# Side-chain edits in a minibinder against plant pyrroline-5-carboxylate reductase

A methionine on a helix of the target, plant pyrroline-5-carboxylate reductase, marked the site studied here. With neighboring alanines it formed a nonpolar patch bordered by charged residues. A 73-residue helical minibinder was varied against this site, and each variant was compared with the running best. All structures were modeled rather than measured, so every effect on binding is a prediction.

Target sequence: MEILPIPAESFKVGFIGAGKMAESIARGVVASGVLPPNRICTAVHSNLNRRDVFESFGVNVFSTSEEVVKESDVVIFSVKPQVVKKAVTELKSKLSKNKILVSVAAGIKLNDLQEWSGQDRFIRVMPNTPAAVGEAASVMSLGTGATEEDGAIVAMLFGAVGKILKADEKMFDAVTGLSGSGPAYIFLAIEALADGGVAAGLPRELALSLASQTVLGAATMVSKTGKHPGVLKDDVTSPGGTTIAGVHELEKGSFRATLMNAVVAAAKRSRELSQS

Starting binder sequence: MMTREEIRRAAQRARDTPPGSPPQQRALKRHAAAYLANQPGPRQAFRLLGGWLELFIAFLEAVREVRAEQARQ

Modelled complex:
């Protein structure tokens, strides 16, 4: 079946779950011009604050998830992992092969989503919280009934809030440990750098501004130049200079091992959660 | 300003070059500029690139790059 069932002029996207991730994706899709806000919807039963948030940038808000499914060509499950089974199961009779189904829930496998929904046109996406500022690092995996064209539609949506890559689902627990939890590791690093700046004589506000900008700049150099991070590090490290003194302190503290272990521990935890 | 023929040539060049190569990246960037100027919709953009998801993903990165360049003007 080669038919892309989404209408030629437009398609509509619905979020099941009106949390922070849904908000980040919806705002990014609107801001980038991928879809106008009147082609996006979600459901909020009683939380007036969440309703107001989505309405504030023009997204349609219904009272029930069934209304969202009815109005949508692409349905994104953005509820917490603990409630995904219930949400998908309750909507089963409203789902059809005419809809592209997407889950962003951590730890919930395509096989389970397909079983619970009775649909194989499912795509799993693992975004991360920098989607809120258009800098997500996302991966996607296609279920057995999802076509390459279905993948292109979903890739365009998540490409609106950052980088999207294709990955085998077997890698998703490792991805969770790296880019899922990774923002937390970097927030700690930014805070520590700023504290170091204060200890060295900087006012707090300046130290925090410089720390966050330095992390952004270094990450951007890696992504834009394609150079190995070790080469970039050497390029800023003069003989006997201030940079090598700082790097040596990091090596004395096992900085690399600590980061490696954090990623591995988070990936292990993700595997434990996806098995329960 | 790109014509329809220039758009087709950029898409064809991207399809015909090795994945990840500098010529492919240049062709994808030209196609991305045309996409942003004309906004033909995702289905047409995908099909012009041969219906290959991985090439379309590379194109989306080129779109982000061109968009960022345009914002600096």
């Amino acid at each position: 079946m080669e038919i892309l069932p989404i209408p030629a002029e437009s398609f509509k996207v619905g979020f099941i779950g009106a949390g922070k991730m849904a908000e980040s994706i919806a705002r990014g899709v609107v801001a980038s011009g991928v879809l106008p806000p009147n082609r996006i919807c979600t459901a909020v039963h009683s939380n007036l604050n969440r309703r107001d948030v989505f309405e504030s940038f023009g997204v349609n808000v219904f009272s029930t998830s069934e209304e969202v499914v009815k109005e949508s060509d692409v349905v994104i499950f953005s509820v917490k992992p603990q409630v995904v089974k219930k949400a998908v199961t309750e909507l089963k009779s409203k789902l059809s092969k005419n809809k592209i189904l997407v889950s962003v829930a951590a730890g919930i496998k395509l096989n389970d989503l397909q079983e619970w929904s009775g649909q194989d046109r499912f795509i799993r996406v693992m975004p991360n919280t920098p989607a809120a500022v258009g800098e997500a690092a996302s991966v996607m995996s296609l279920g057995t009934g999802a076509t390459e064209e279905d993948g292109a539609i979903v890739a365009m949506l998540f490409g609106a809030v950052g980088k999207i890559l294709k990955a085998d689902e077997k890698m998703f627990d490792a991805v969770t440990g790296l880019s899922g939890s990774g923002p937390a590791y970097i927030f700690l690093a930014i805070e520590a750098l700023a504290d170091g700046g204060v200890a060295a004589g900087l006012p707090r506000e300046l130290a925090l501004s410089l720390a966050s900008q330095t992390v952004l700049g270094a990450a951007t150099m890696v992504s834009k130049t394609g150079k190995h991070p070790g080469v970039l590090k050497d390029d800023v490290t003069s003989p006997g200079g201030t940079t090598i003194a700082g790097v040596h302190e990091l090596e004395k503290g096992s900085f690399r091992a600590t980061l490696m272990n954090a990623v591995v521990a988070a990936a292990k935890r993700s595997r434990e959660l996806s098995q329960s | 300003m790109m014509t329809r023929e220039e758009i087709r040539r950029a898409a064809q060049r991207a399809r015909d070059t090795p994945p990840g190569s500098p010529p492919q990246q240049r062709a994808l960037k030209r196609h991305a500029a045309a996409y942003l100027a004309n906004q033909p919709g995702p289905r047409q953009a995908f099909r012009l690139l041969g219906g290959w998801l991985e090439l379309f993903i590379a194109f989306l990165e080129a779109v982000r790059e061109v968009r960022a360049e345009q914002a600096r003007q």

At the start, binder helix 3 placed Pro42 against target Met156 and Phe46 against target Glu148, Glu149 and Ala152. Binder helix 4 laid Leu53, Phe56 and Leu60 along the same target helix, while its Arg64 formed a salt bridge with target Glu135.

## The flank of helix 4

Trial 1 made I57K in binder helix 4, where the isoleucine grazed target Ala155, Ile164 and Lys166. The edit was disfavored by the calculation. The variant could not be placed reliably on the target, possibly because a positive charge was ill suited to nonpolar surroundings next to Lys166.

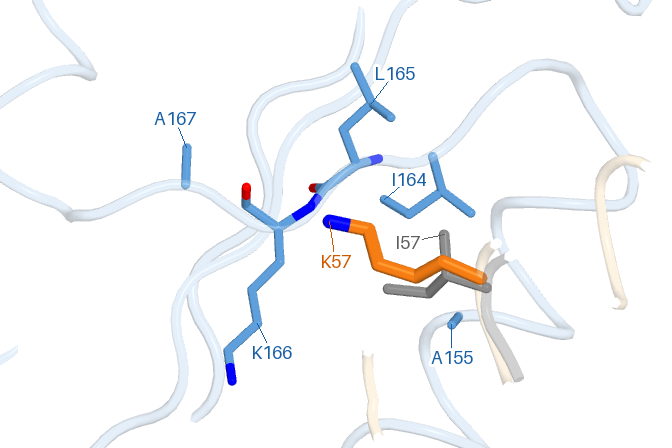
The I57K variant is laid onto the earlier design's pose near target Ala155, Ile164 and Lys166, with the old side chain gray, the new one orange and target residues blue. Throughout, dashed lines are the polar contacts of just the one model drawn; a bond that most other predictions lack is treated as absent in the text.

## The loop and the entry to helix 3

Trial 2 introduced N38G at a binder loop position with no lasting target contact. The calculation favored it, and it became the running best. Gly38 made no lasting contact either, but the binder shifted on the target. Glycine's backbone freedom may have let the loop settle differently.

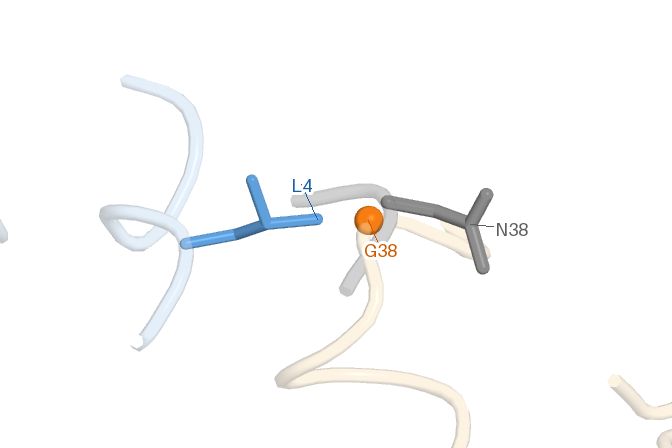
The N38G edit is shown with target Leu4.

In trial 3, P40I replaced a proline in the same loop that also lay clear of the target. This edit was favored and carried forward. Ile40 stayed off the target, so contacts did not explain the gain, although removing proline's backbone restraint may have mattered.

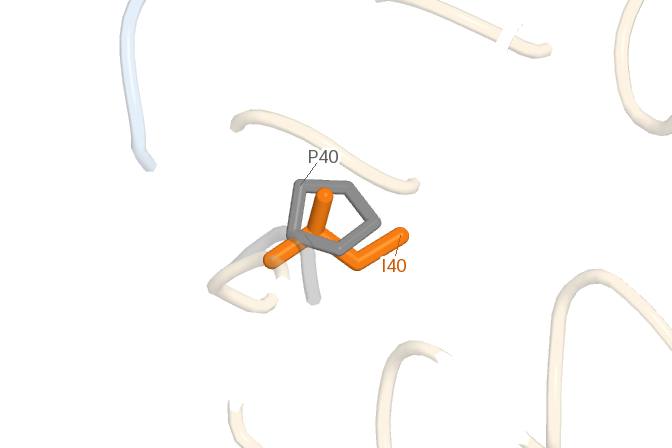
The P40I edit is shown with no target residue close enough to draw.

Trial 4 tested P42I in helix 3, where the proline rested against target Ile6 and Met156. The variant was disfavored and set aside. Ile42 kept the contact with Met156 but not with Ile6, a loss that may account for the result.

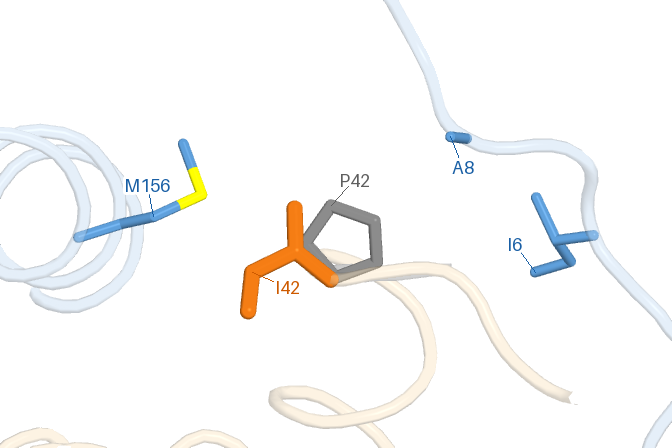
The P42I edit is shown with target Ile6, Ala8 and Met156.

Trial 5 combined R8E+H31L+P42I+L60V. Binder Arg8 in helix 1 and His31 in helix 2 had no persistent target contacts. Pro42 touched target Ile6 and Met156, and Leu60 touched target Ala155 and Met156. Favored by the calculation, the combination became the running best.

Glu8 and Leu31 remained out of contact, and Val60 kept the leucine's partners. The binder shifted, and Ile42 now nestled among target Glu9, Phe11, Ile153 and Met156, with a backbone hydrogen bond to Glu9. Binder Tyr35, Arg43 and Leu53 gained contacts with target Met156, Glu149 and Met140, respectively. Since P42I alone had been disfavored, its fit probably depended on the new pose, and no single edit could be credited.

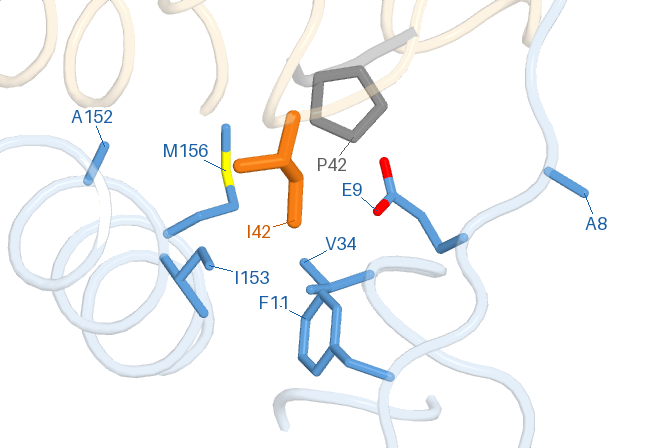
The P42I edit of trial 5 is shown with target Glu9, Phe11, Ile153 and Met156.

## The contact face of helix 4

Trial 6 applied E8F+Q39M+I57M+R67E. Binder Glu8 had no regular partner, and loop residue Gln39 brushed target Pro5, Ile6 and Pro7. In helix 4, Ile57 lay against target Met140 and Arg67 against target Ser32. The calculation strongly disfavored the set.

Phe8 reached target Met1, Met39 skimmed Leu4 and Ile6, Met57 added Ile164, Leu165 and Lys166, and Glu67 stayed on Ser32. These broader contacts did not explain the decline. The charge reversal at position 67 was one possible cause, but it was not isolated.

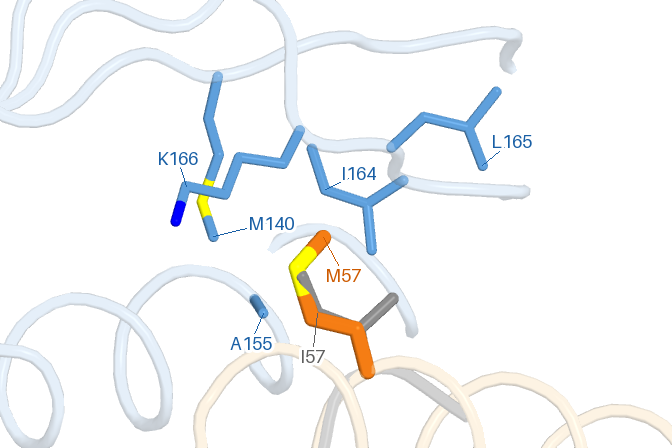
The I57M edit is shown with target Met140, Ile164, Leu165 and Lys166.

Trial 7 made E61W, replacing a helix 4 glutamate that only just reached target Lys163. It was neither favored nor disfavored, and Glu61 was retained. Trp61 leaned on Lys163, but binder Arg64 lost its hydrogen bonds to the backbone of target Gly159 and Gly162, along with its packing against Gly159. Gain and loss may have canceled.

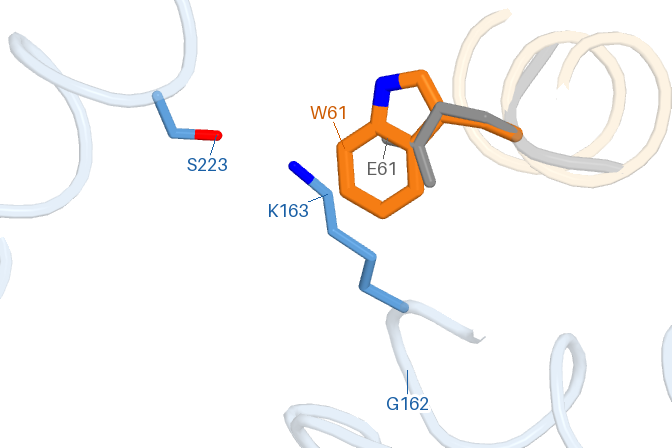
The E61W edit is shown with target Gly162, Lys163 and Ser223.

In trial 8, V60F enlarged the binder residue seated on target Ala155 and Met156. This single edit was heavily disfavored. Phe60 touched target Val34, Met156 and Gly159, while binder Tyr35 lost Met156 and binder Ile42 lost Phe11 and Ile153. Both leucine and valine had fitted here, so the bulky ring probably pried the neighboring nonpolar contacts apart.

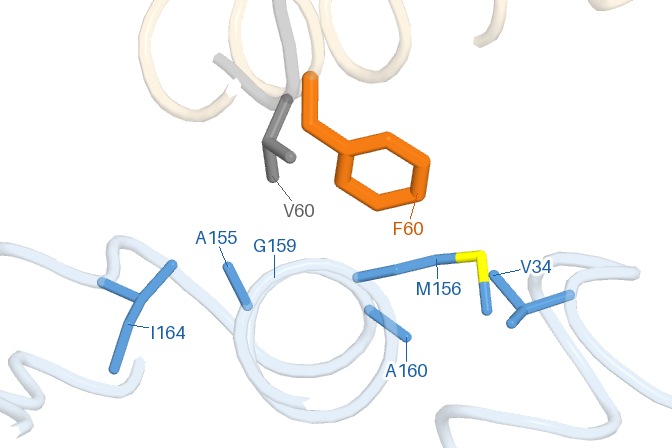
The V60F edit is shown with target Val34, Ala155, Met156 and Gly159.

Trial 9 introduced F56M, where the binder's ring covered target Ala152 and Met156. The calculation showed no clear preference, and Phe56 stayed. Met56 contacted only Ala152, while binder Glu54 gained a salt bridge with target Lys166 that may have offset the reduced packing.

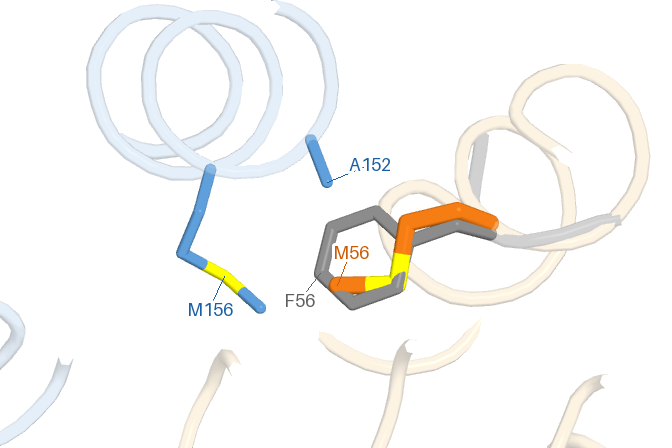
The F56M edit is shown with target Ala152 and Met156.

Trial 10 joined R4V+L53T+I57V+E61L. Binder Arg4 in helix 1 touched target Leu4, Ile57 touched Met140, and Glu61 grazed Lys163. Binder Leu53 sat among target Met140, Leu142, Glu148, Gly151, Ala152 and Lys166, with a backbone hydrogen bond to Glu148. The variant was disfavored by a wide margin, and no dependable binding arrangement emerged. A small, polar threonine may have filled the leucine's space poorly, though the other edits could have contributed.

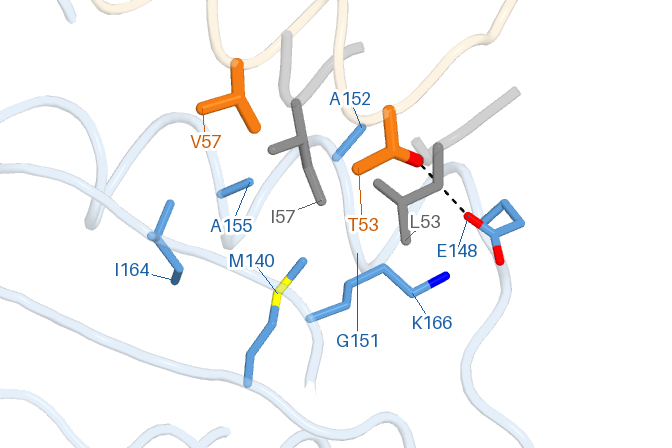
The L53T and I57V edits are shown with target Met140, Glu148, Ala152 and Lys166.

## Helix 3 and its neighboring loops

Trial 11 tested G41S at a binder loop glycine in faint contact with target Pro7 and Glu9. The result was essentially unchanged, and the edit was not kept. Ser41 rested against Pro7, apparently too minor a contact to matter.

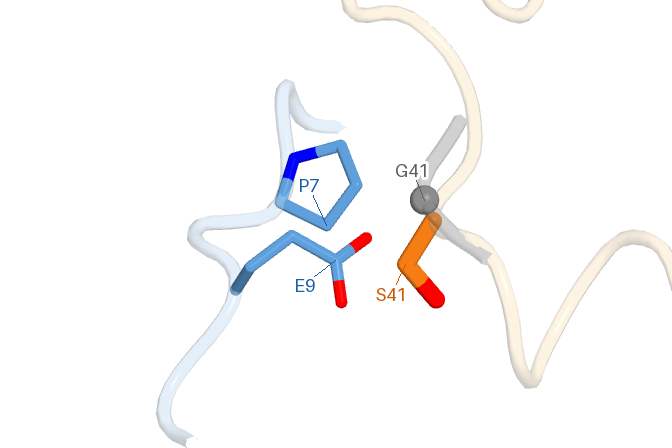
The G41S edit is shown with target Pro7 and Glu9.

In trial 12, L48F altered a helix 3 residue with no sustained target contact. The calculation favored neither version, leaving Leu48 in place. Phe48 also failed to engage the target, which probably explained why the extra bulk was tolerated.

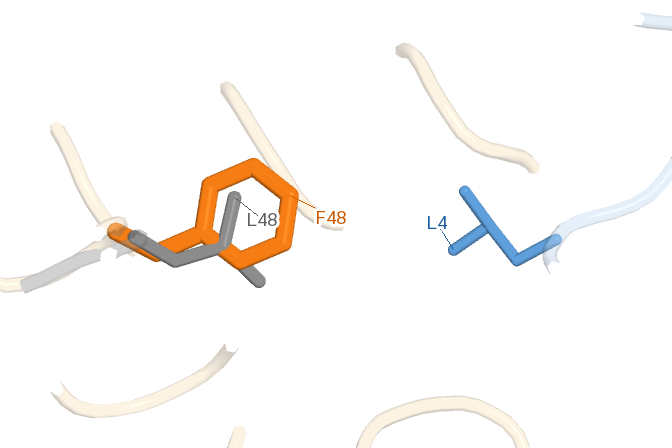
The L48F edit is shown with target Leu4.

Trial 13 combined Y35W+I42N+G51N+I57Y. Binder Tyr35 in helix 2 touched target Met156, and Ile42 contacted target Glu9, Phe11, Ile153 and Met156. The binder's loop residue Gly51 brushed target Glu148, and Ile57 met target Met140. This set was strongly disfavored, and its position on the target was uncertain. Polar asparagine at position 42 or crowding by larger rings at 35 and 57 could have been responsible.

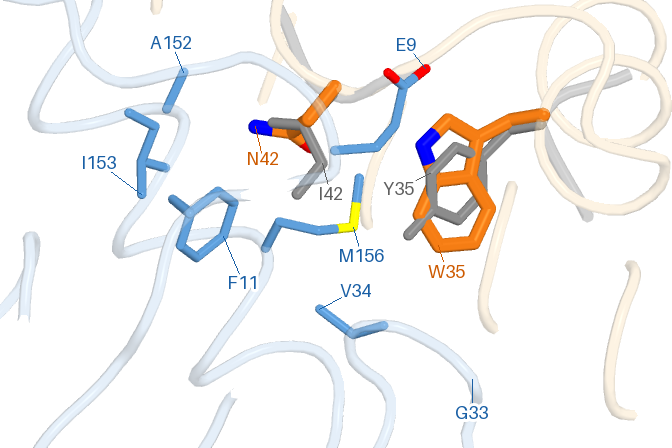
The I42N and Y35W edits are shown with target Glu9, Phe11, Ile153 and Met156.

Trial 14 made R15V+G41R+I42H+R67Y. Binder Arg15 in helix 1 had no stable partner, and Gly41 skimmed target Pro7 and Glu9. Ile42 occupied its niche among target Glu9, Phe11, Ile153 and Met156, and Arg67 touched target Ser32. The calculation sharply disfavored the variant.

Val15 and Arg41 made no lasting contacts, and Tyr67 hydrogen-bonded to the backbone of target Ala31. His42 kept Phe11 and Met156 but lost Ile153 and Glu9, including the hydrogen bond. Binder Arg43 and Phe59 also lost their packing against target Glu149 and Met156, respectively. A poorer fit at position 42 was a plausible cause, but could not be separated from the other edits.

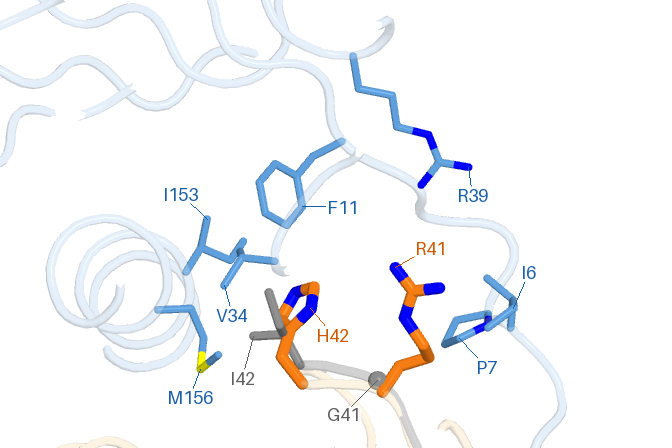
The I42H and G41R edits are shown with target Pro7, Phe11, Ile153 and Met156.

## The whole interface

The best design overall was the trial 5 variant, carrying R8E+H31L+N38G+P40I+P42I+L60V. It was strongly favored by the calculation over the start, and its interface was predicted with confidence.

Final binder sequence: MMTREEIERAAQRARDTPPGSPPQQRALKRLAAAYLAGQIGIRQAFRLLGGWLELFIAFVEAVREVRAEQARQ

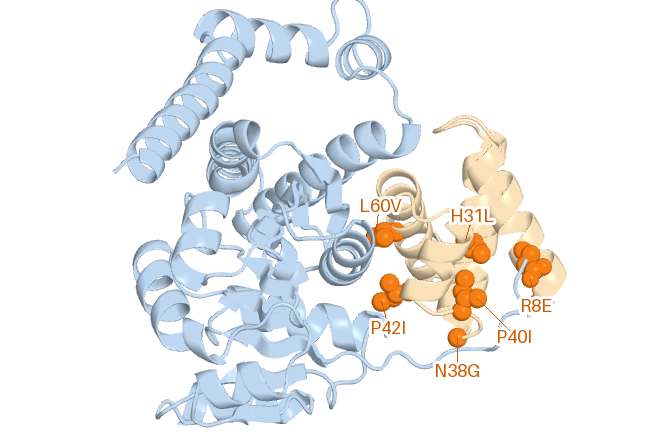
The final complex is shown with the target pale blue, the binder pale orange and the side chains that differ from the start as orange spheres.

The predictions favored a binder that surrounded target Met156 with hydrophobic side chains, here Tyr35, Ile42, Phe56, Phe59 and Val60. Position 60 suited a compact aliphatic residue, position 56 tolerated methionine, and isoleucine at 42 was favored only alongside other edits. Binder Phe46 and Leu53 covered the surface around target Ala152, and Leu53 and Ile57 reached target Met140. At the rim, binder Arg43 and Arg64 formed salt bridges with target Glu149 and Glu135, respectively, although neither arginine was edited. Gly38 and Ile40 in the binder loop were favored without lasting target contacts.

The predictions argued against lysine at binder position 57 and phenylalanine at 60. Less directly, because the edits came in groups, they also argued against polar replacements at 42 and 53. Overall, they favored preserving the close nonpolar fit around the target helix over adding contacts with larger side chains.